Designing a minibinder against Nicotiana Ribonuclease 3-like

The surface this binder covers on Nicotiana Ribonuclease 3-like has two parts: a helix lined with leucines, isoleucines and a few charged residues, and a neighbouring patch of strands and loops. An 84-residue minibinder with three helices lies across both. Nothing here was made or tested in a lab, and all structures and binding effects are predictions.

The target, possibly one domain of the full protein: MMYVLQWPPTYCTINRCKPGAMERFSVHGLWPADVRGKSLNNCPGPLTDEDKKVDTMLNMDKTLEADLGVIWPNLEDGGINRNFWKYQWEKHGLCSIQSLSLMDYFKAAVTVHHNMIAINNKKNLLGYLIDANTRPSNVTVKKIRDINNAFHKLVGNNNDIYISCTMNSNHILLHEIYLCMDATLKQFVSCPPSSNARGCIQGSNCLTKNRNFGQSFILEELRLLIIKYRINKRN

The starting binder: DARGDRDARAVLSFSPEDKRIARPILRRMIRGNRRTTREVRRALREARRNGDADADVEAYYAGMLRTLANDLRTERRMLRNAAR

The predicted pose of the binder on its target:
């Protein structure tokens, strides 16, 4: 099982997002995976009523819906949380139905998230990066090894996480963090040294930016650097 | 592409002072793009050498290289448009 976290400032540089994206990790998904670390998806199962089953579950447990809304929000502009969770269940969650019922799948996502914070007295998952002096920055480059090592207190020194990066303009940005776990979400395991390394280089940047809907980053970066130049010239 | 063309044309509307300030900034951005392109190519070669470059990884790096190439073209057009 892969517990997949996304970094909203990076996500919102390449997608249209709601205003006020949080500078904290949010859940992208909880993905059953094969032994090589490749996510399973589109598994056979009852398909026609899954949306209704998700709605019924959440109508019966408003506390679960509230908790999911905090940790697993739909970041996209005009996006609906329930539609995001239905997609994740149908695309990925059904592949784990032999191990986790619909209710257990979503409850486990919340429980694991809360435990990851509580185990080391963090306010949120960003606390792991902050305490390792590897916090997000608009100006300093971060090493992938340092990001990986920041989570060793969580996953164990013998377990590696998986990191994906994406491109915006000339910057390679931390996009997602994958935490690998057993099939029952009880223990962390090392992510396979597999081919799911996505787009990172030794000098990956973590950028914290205000979101713009579908905007080109190059023109905005140029405008900001012109403003910085004018301010510096006055000094 | 169409976005790159619109962004490059926006530089034509800059004030003469902003065009003058933009030129050295754009030269730095172009140098940064070329450096990042080399680093991405090196990372892809390492992934292939280590047996880590399946179809998903190849597509990721190809997409990044495509974006860098498009951005480089846009930055070069912006620099031309910032020149008189």
């Amino acid at each position: 099982m892969m517990y997949v976290l996304q970094w909203p400032p990076t996500y919102c540089t390449i997608n249209r997002c709601k205003p006020g994206a949080m500078e904290r990790f949010s859940v992208h998904g909880l993905w059953p995976a094969d032994v090589r670390g490749k996510s399973l998806n589109n598994c056979p199962g009852p398909l026609t009523d899954e949306d209704k089953k998700v709605d019924t579950m959440l109508n019966m447990d408003k506390t679960l819906e509230a908790d999911l809304g905090v940790i697993w929000p739909n970041l996209e502009d005009g996006g609906i949380n329930r539609n995001f969770w239905k997609y994740q269940w149908e695309k990925h969650g059904l592949c784990s139905i032999q191990s986790l019922s619909l209710m257990d799948y979503f409850k486990a996502a919340v429980t694991v998230h809360h435990n990851m914070i509580a185990i080391n007295n963090k306010k949120n998952l960003l606390g792991y990066l902050i305490d390792a002096n590897t916090r997000p920055s608009n100006v300093t480059v971060k090493k992938i090894r340092d990001i990986n090592n920041a989570f060793h207190k969580l996953v164990g020194n013998n377990n590696d996480i998986y990191i994906s990066c994406t491109m915006n303009s000339n910057h390679i940005l931390l996009h997602e963090i994958y935490l690998c776990m057993d099939a029952t979400l009880k223990q962390f395991v090392s992510c396979p040294p597999s081919s799911n390394a996505r787009g990172c280089i030794q000098g990956s940047n973590c950028l914290t930016k205000n979101r713009n809907f579908g905007q080109s980053f190059i023109l905005e970066e140029l405008r900001l650097l012109i403003i910085k130049y004018r301010i510096n010239k006055r000094n | 592409d169409a976005r790159g063309d619109r962004d490059a044309r926006a530089v034509l509307s800059f004030s003469p002072e902003d065009k003058r300030i933009a030129r050295p900034i754009l030269r730095r951005m172009i140098r940064g793009n070329r450096r990042t392109t080399r680093e991405v190519r090196r990372a892809l070669r390492e992934a292939r050498r280590n047996g880590d470059a399946d179809a998903d990884v190849e597509a990721y790096y190809a997409g990044m290289l495509r974006t860098l190439a498009n951005d480089l073209r846009t930055e070069r057009r912006m620099l031309r448009n910032a020149a008189r």

Each round applies a few swaps to the current lead, the best design so far. Below, residues with three-digit numbers are the target's and the rest are the binder's.

Round 1. Q: Do Y61F and M64Y cost any predicted binding? A: Yes, a great deal. In the starting binder's third helix, Tyr61 rests on the target's Gly199, while Met64 fits against Met167, Ile172 and Gly199. The variant drops a hydroxyl at one position and adds a rigid ring at the other, but it cannot be placed reliably, so the cause stays open.

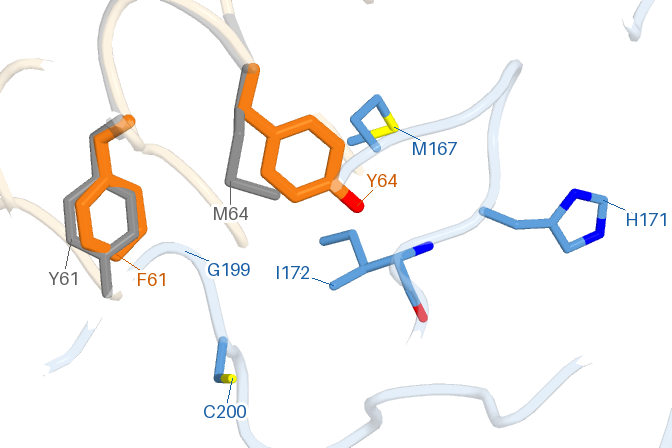
M64Y and Y61F laid onto the starting pose, with old side chains gray, new ones orange and target residues, including Met167, Ile172 and Gly199, blue. Dashes in these pictures mark polar contacts in a single prediction; the text goes by what most predictions agree on, which may be fewer bonds.

Round 2. Q: Would D18E and E39W make the design bind any differently? A: Yes, far more weakly, by prediction. In the second helix, Asp18 forms a salt bridge with Arg230 and Glu39 leans on Ile201. Glutamate keeps the charge at position 18, which may point to the bulky tryptophan, but there is no dependable structure to check.

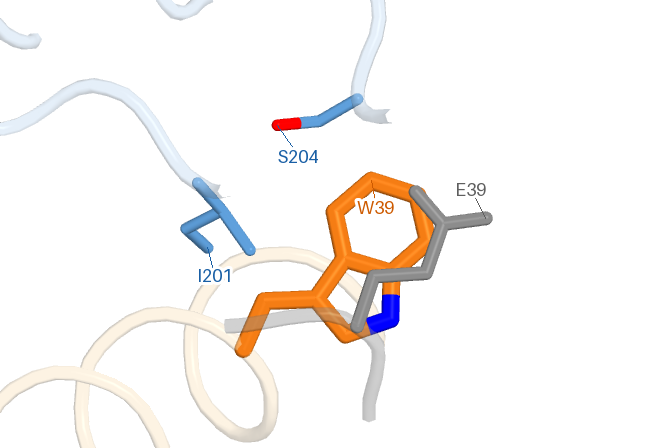
E39W beside the target's Ile201 and Ser204.

Round 3. Q: Is the combination of E17P, D54E and V57F predicted to raise affinity, reduce it or leave it alone? A: To reduce it. Glu17 only grazes Arg230, and Asp54 in a loop and Val57 in the third helix make no lasting contact. Proline might disturb the second helix, though the variant's placement is uncertain and the contacts offer no explanation.

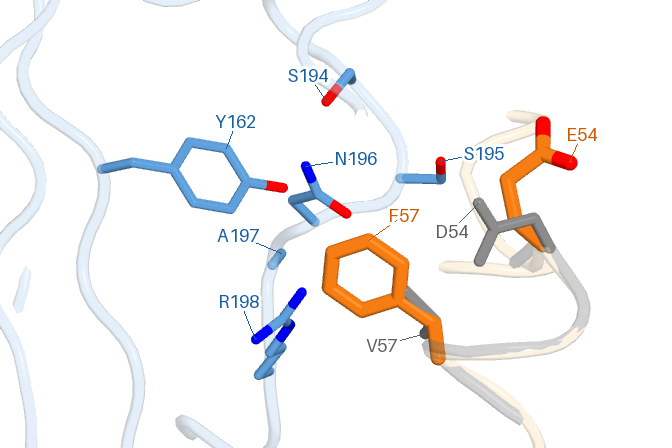
V57F and D54E overlaid on the earlier pose, near the target's Ser195, Ala197 and Arg198.

Round 4. Q: Would A43F with M64H bind better or worse than the current lead? A: Worse, the prediction says, and with no clear binding position. Ala43 in the second helix just reaches Cys200 and Ile201. Phenylalanine may crowd that loop, or polar histidine may suit Met167 and Ile172 less well than methionine does.

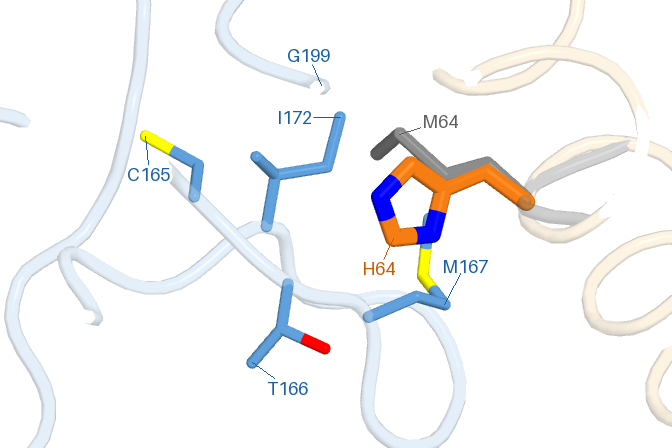
M64H overlaid on the earlier pose, among the target's Met167, Ile172 and Gly199.

Round 5. Q: Should we expect Y60K and D71N to bind worse? A: No, predicted binding is far better, and this becomes the current lead. Both swaps sit in the third helix. Tyr60 lies against Arg198 and Gly199, whereas Lys60 keeps Gly199 and hydrogen-bonds to the backbone of Cys165. Asp71 touches Ser169 and Ile218, whereas Asn71 keeps Ile218 and hydrogen-bonds to Asn170 and the Ser169 backbone. Well-placed hydrogen-bond donors probably help, though neither swap can take sole credit.

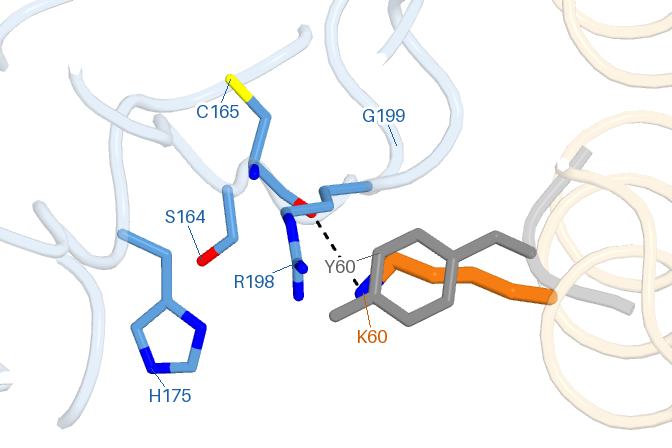
Y60K with the target's Cys165, Arg198 and Gly199.

Round 6. Q: True or false: R3H, T36Q and M64Y strengthen predicted binding. A: True, and all three join the current lead. His3 in the first helix gives up the arginine's contact with Phe217, and Gln36 in the second stays on Ile172. Tyr64 keeps the methionine's partners, adds Thr166 and hydrogen-bonds to the backbones of Cys165 and Gly199. A ring with a polar tip plausibly suits this mix of oily side chains and exposed backbone. M64Y also appears in round 1, so the accompanying residues evidently matter.

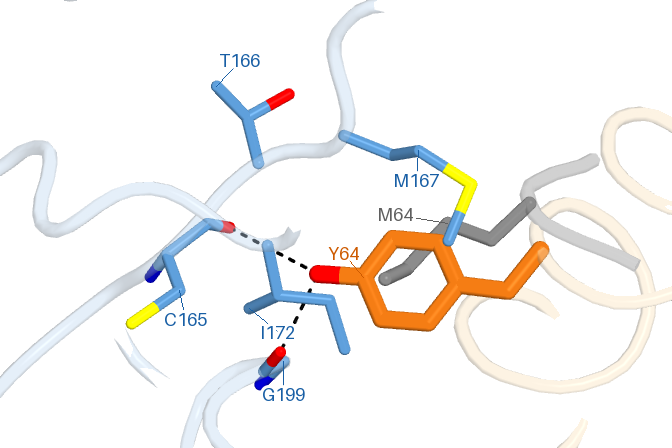
M64Y amid the target's Cys165, Thr166, Met167, Ile172 and Gly199.

Round 7. Q: Is there a price for D18G, I25Y and L68W? A: Yes, predicted binding falls steeply. Glycine cannot replace Asp18's salt bridge. Ile25 nestles against Leu222, Leu225 and Ile226, and Leu68 against Met167 and Asn170, where larger rings may not fit. No trustworthy complex emerges to separate these possibilities.

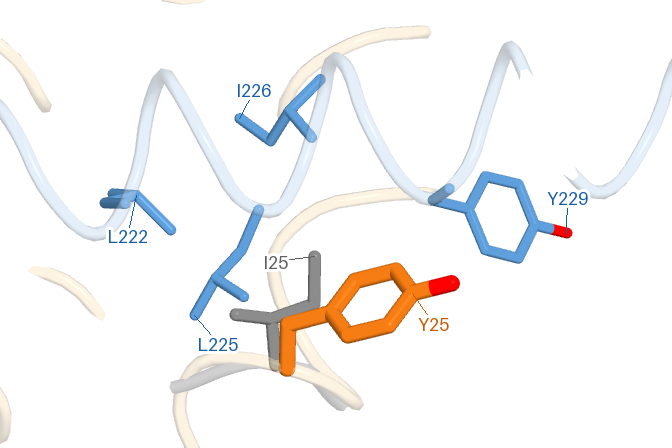
I25Y superimposed on the earlier pose, by the target's Leu222, Leu225 and Ile226.

Round 8. Q: Would F14E and V40M change how tightly the design binds? A: Yes, it is predicted to bind much more weakly, with no settled position. Phe14 reaches from a loop onto Leu219, Leu222, Arg223 and Ile226. A charge on that largely hydrophobic patch is the likely problem, although lengthening Val40 beside Ile201 could contribute.

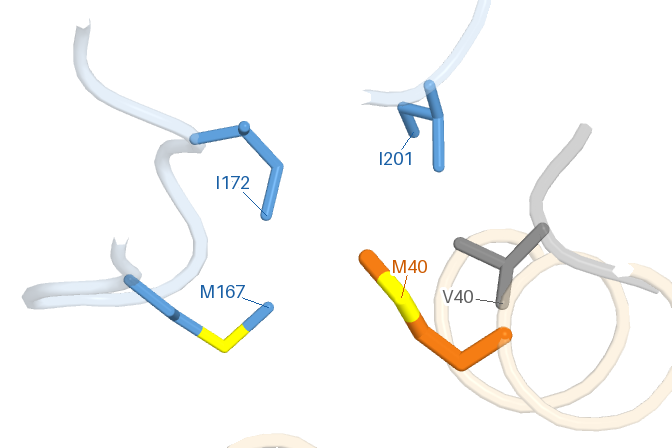
V40M near the target's Met167, Ile172 and Ile201.

Round 9. Q: Are A43S and Y61F together affinity-enhancing, affinity-reducing or neutral? A: About neutral in the prediction, so the current lead stays. Ser43 loosens the alanine's contact with Ile201, the ring at position 61 shifts from Ile201 to Gly199, and Asp52 settles against Ser195. Tyr61's hydroxyl looks dispensable here.

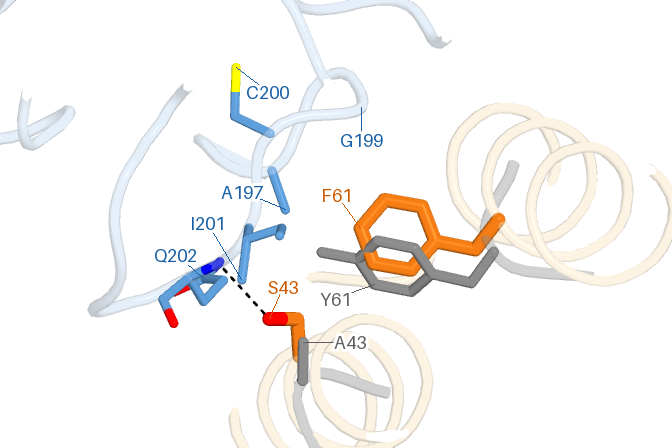
Y61F and A43S beside the target's Gly199, Ile201 and Gln202.

Round 10. Q: Would Y61F with E75M bind better or worse? A: Worse, as modelled. Phe61 again moves to Gly199, and Val40 loses Ile201. Glu75 in the third helix hydrogen-bonds to Asn170 and rests on Ile218, while Met75 hardly reaches either. Since round 9 tolerates Y61F, methionine is the likelier cause.

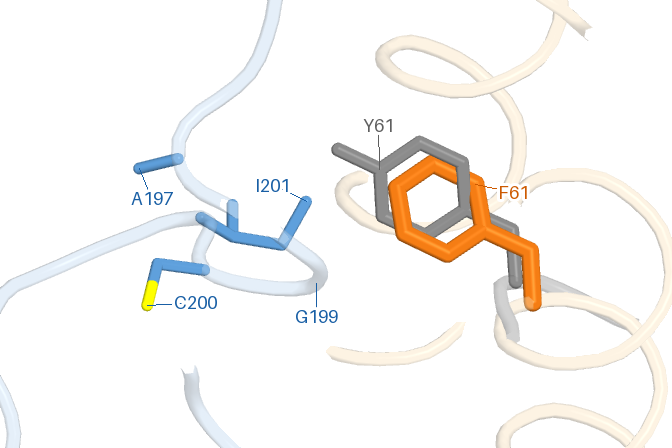
Y61F with the target's Gly199, Cys200 and Ile201.

Round 11. Q: Should D7H and D18E bind worse than the current lead? A: Yes, that is the prediction. His7 keeps the aspartate's hydrogen bond to Ser216 but leans on that serine instead of Leu219. Glu18 still pairs with Arg230, and Glu17 joins in. With so much preserved, the contacts do not clearly explain the drop.

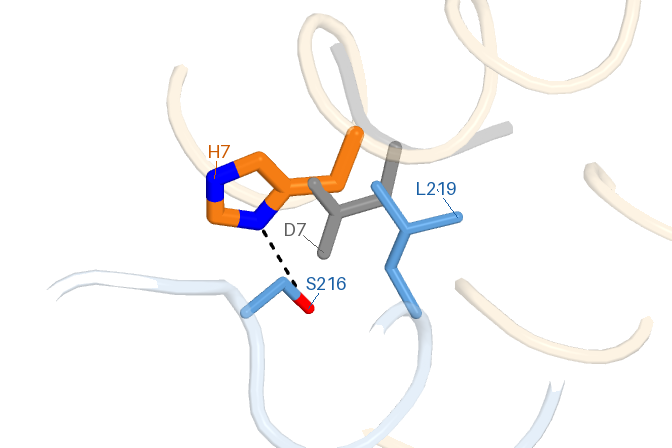
D7H next to the target's Ser216 and Leu219.

Round 12. Q: True or false: E17W and I21W tighten binding. A: False, predicted binding is far weaker. Glu17 only skims Arg230, but Ile21 sits among Ile226, Tyr229 and Arg230. Tryptophan may be too large there, though the new arrangement is too uncertain to show it.

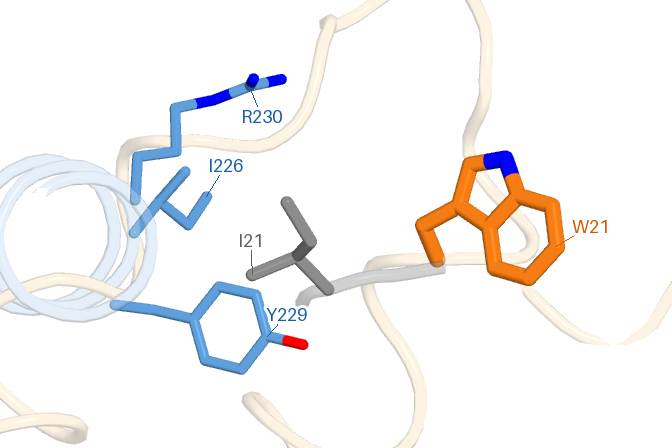
I21W laid onto the earlier pose, with the target's Ile226, Tyr229 and Arg230.

Round 13. Q: Do L26F and T74Y give up any binding? A: Yes, the computed loss is large. Leu26 meets Leu222, while Thr74 just brushes Ile218. Added bulk could push the binder off the target helix, but the variant yields no reliable contacts to inspect.

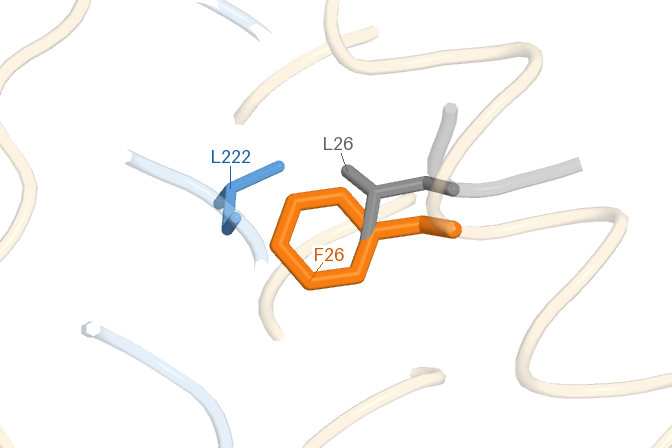
L26F beside the target's Leu222.

Round 14. Q: Would D52E and E75D make any difference to binding? A: Yes, it is predicted to weaken. Loop position 52 stays at the fringe near Ser195. The shorter Asp75 loses the hydrogen bond to Asn170 and most of its contact with Ile218, so keeping the charge may not be enough.

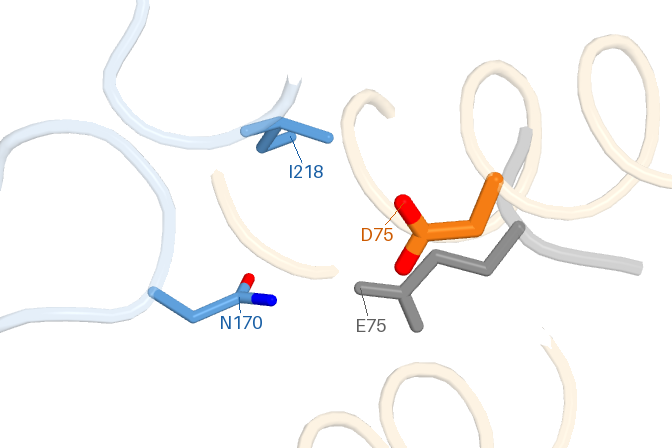
E75D near the target's Asn170 and Ile218.

Round 15. Q: Do D7Y and N71I count as enhancing, reducing or neutral for predicted affinity? A: Strongly reducing. Tyr7 keeps Leu219 but loses the hydrogen bond to Ser216. Ile71 touches Asn170 and Ile218, yet its side chain cannot make the asparagine's hydrogen bonds, and Glu75 lets go too. These losses probably outweigh gains such as a bond from Gln36 to the Asn170 backbone.

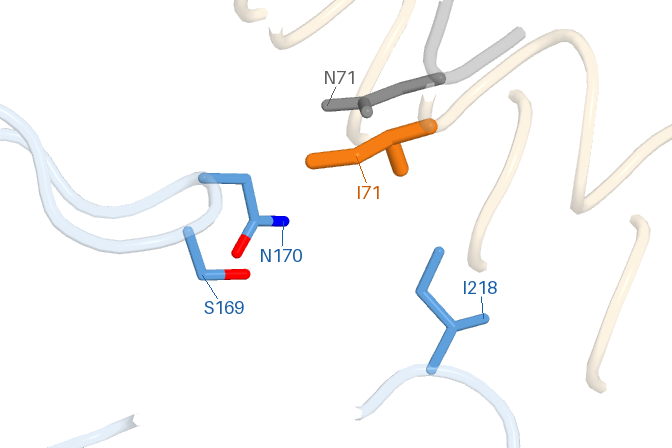
N71I with the target's Ser169, Asn170 and Ile218.

Round 16. Q: Is binding better or worse with S15G, L26P and M29R? A: Far worse by prediction, with no convincing placement. Ser15 is a loop residue that scarcely meets Arg230, but Leu26 and Met29 both cover Leu222, and Met29 also reaches Glu221 and Leu225. Proline probably disrupts the second helix, and arginine brings charge close to the leucines.

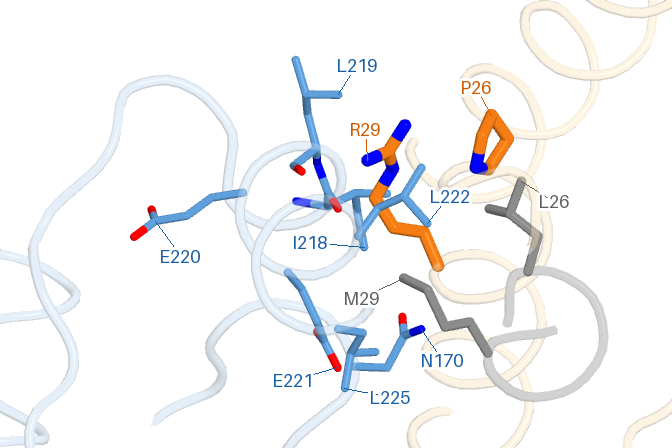
M29R and L26P overlaid on the earlier pose, near the target's Glu221, Leu222 and Leu225.

Round 17. Q: Should V57T and E75S be expected to bind worse? A: No, predicted binding is about the same, and the current lead stands. Thr57, like valine, stays peripheral near Ser195. Ser75 loses the bond to Asn170 and only grazes Ile218, which suggests that losing those contacts cannot alone explain rounds 10 and 14.

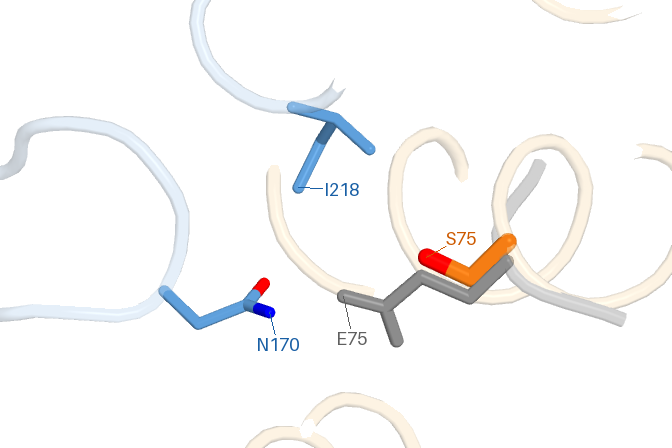
E75S by the target's Asn170 and Ile218.

The best design overall comes from round 6. It carries R3H, T36Q, Y60K, M64Y and D71N, has a confidently modelled interface, and is predicted to bind far better than the start.

Its sequence: DAHGDRDARAVLSFSPEDKRIARPILRRMIRGNRRQTREVRRALREARRNGDADADVEAKYAGYLRTLANNLRTERRMLRNAAR

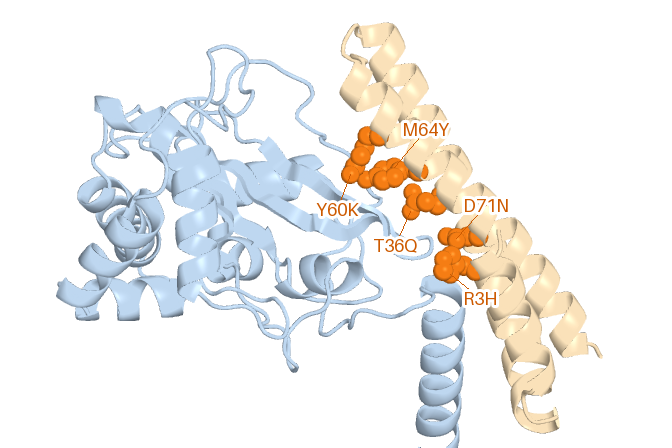
The whole final complex, with the target pale blue, the binder pale orange and side chains changed from the start as orange spheres.

Along the target helix, the predictions favor keeping the binder's hydrophobic Phe14, Ile21, Ile25, Leu26 and Met29, flanked by Asp7 bonding to Ser216 and Asp18 pairing with Arg230. On the strands and loops, they favor side chains that hydrogen-bond to exposed backbone: lysine at 60, tyrosine at 64 in this setting, and asparagine at 71. Positions 43, 57 and 61 appear to accept modest changes, and 75 seems to take serine more readily than methionine or aspartate.

The predictions argue against large rings at 21, 25, 26 or 68, charge on the hydrophobic face, proline within a helix, and a nonpolar residue at 71. Because the swaps always come in groups, each of these preferences is an inference.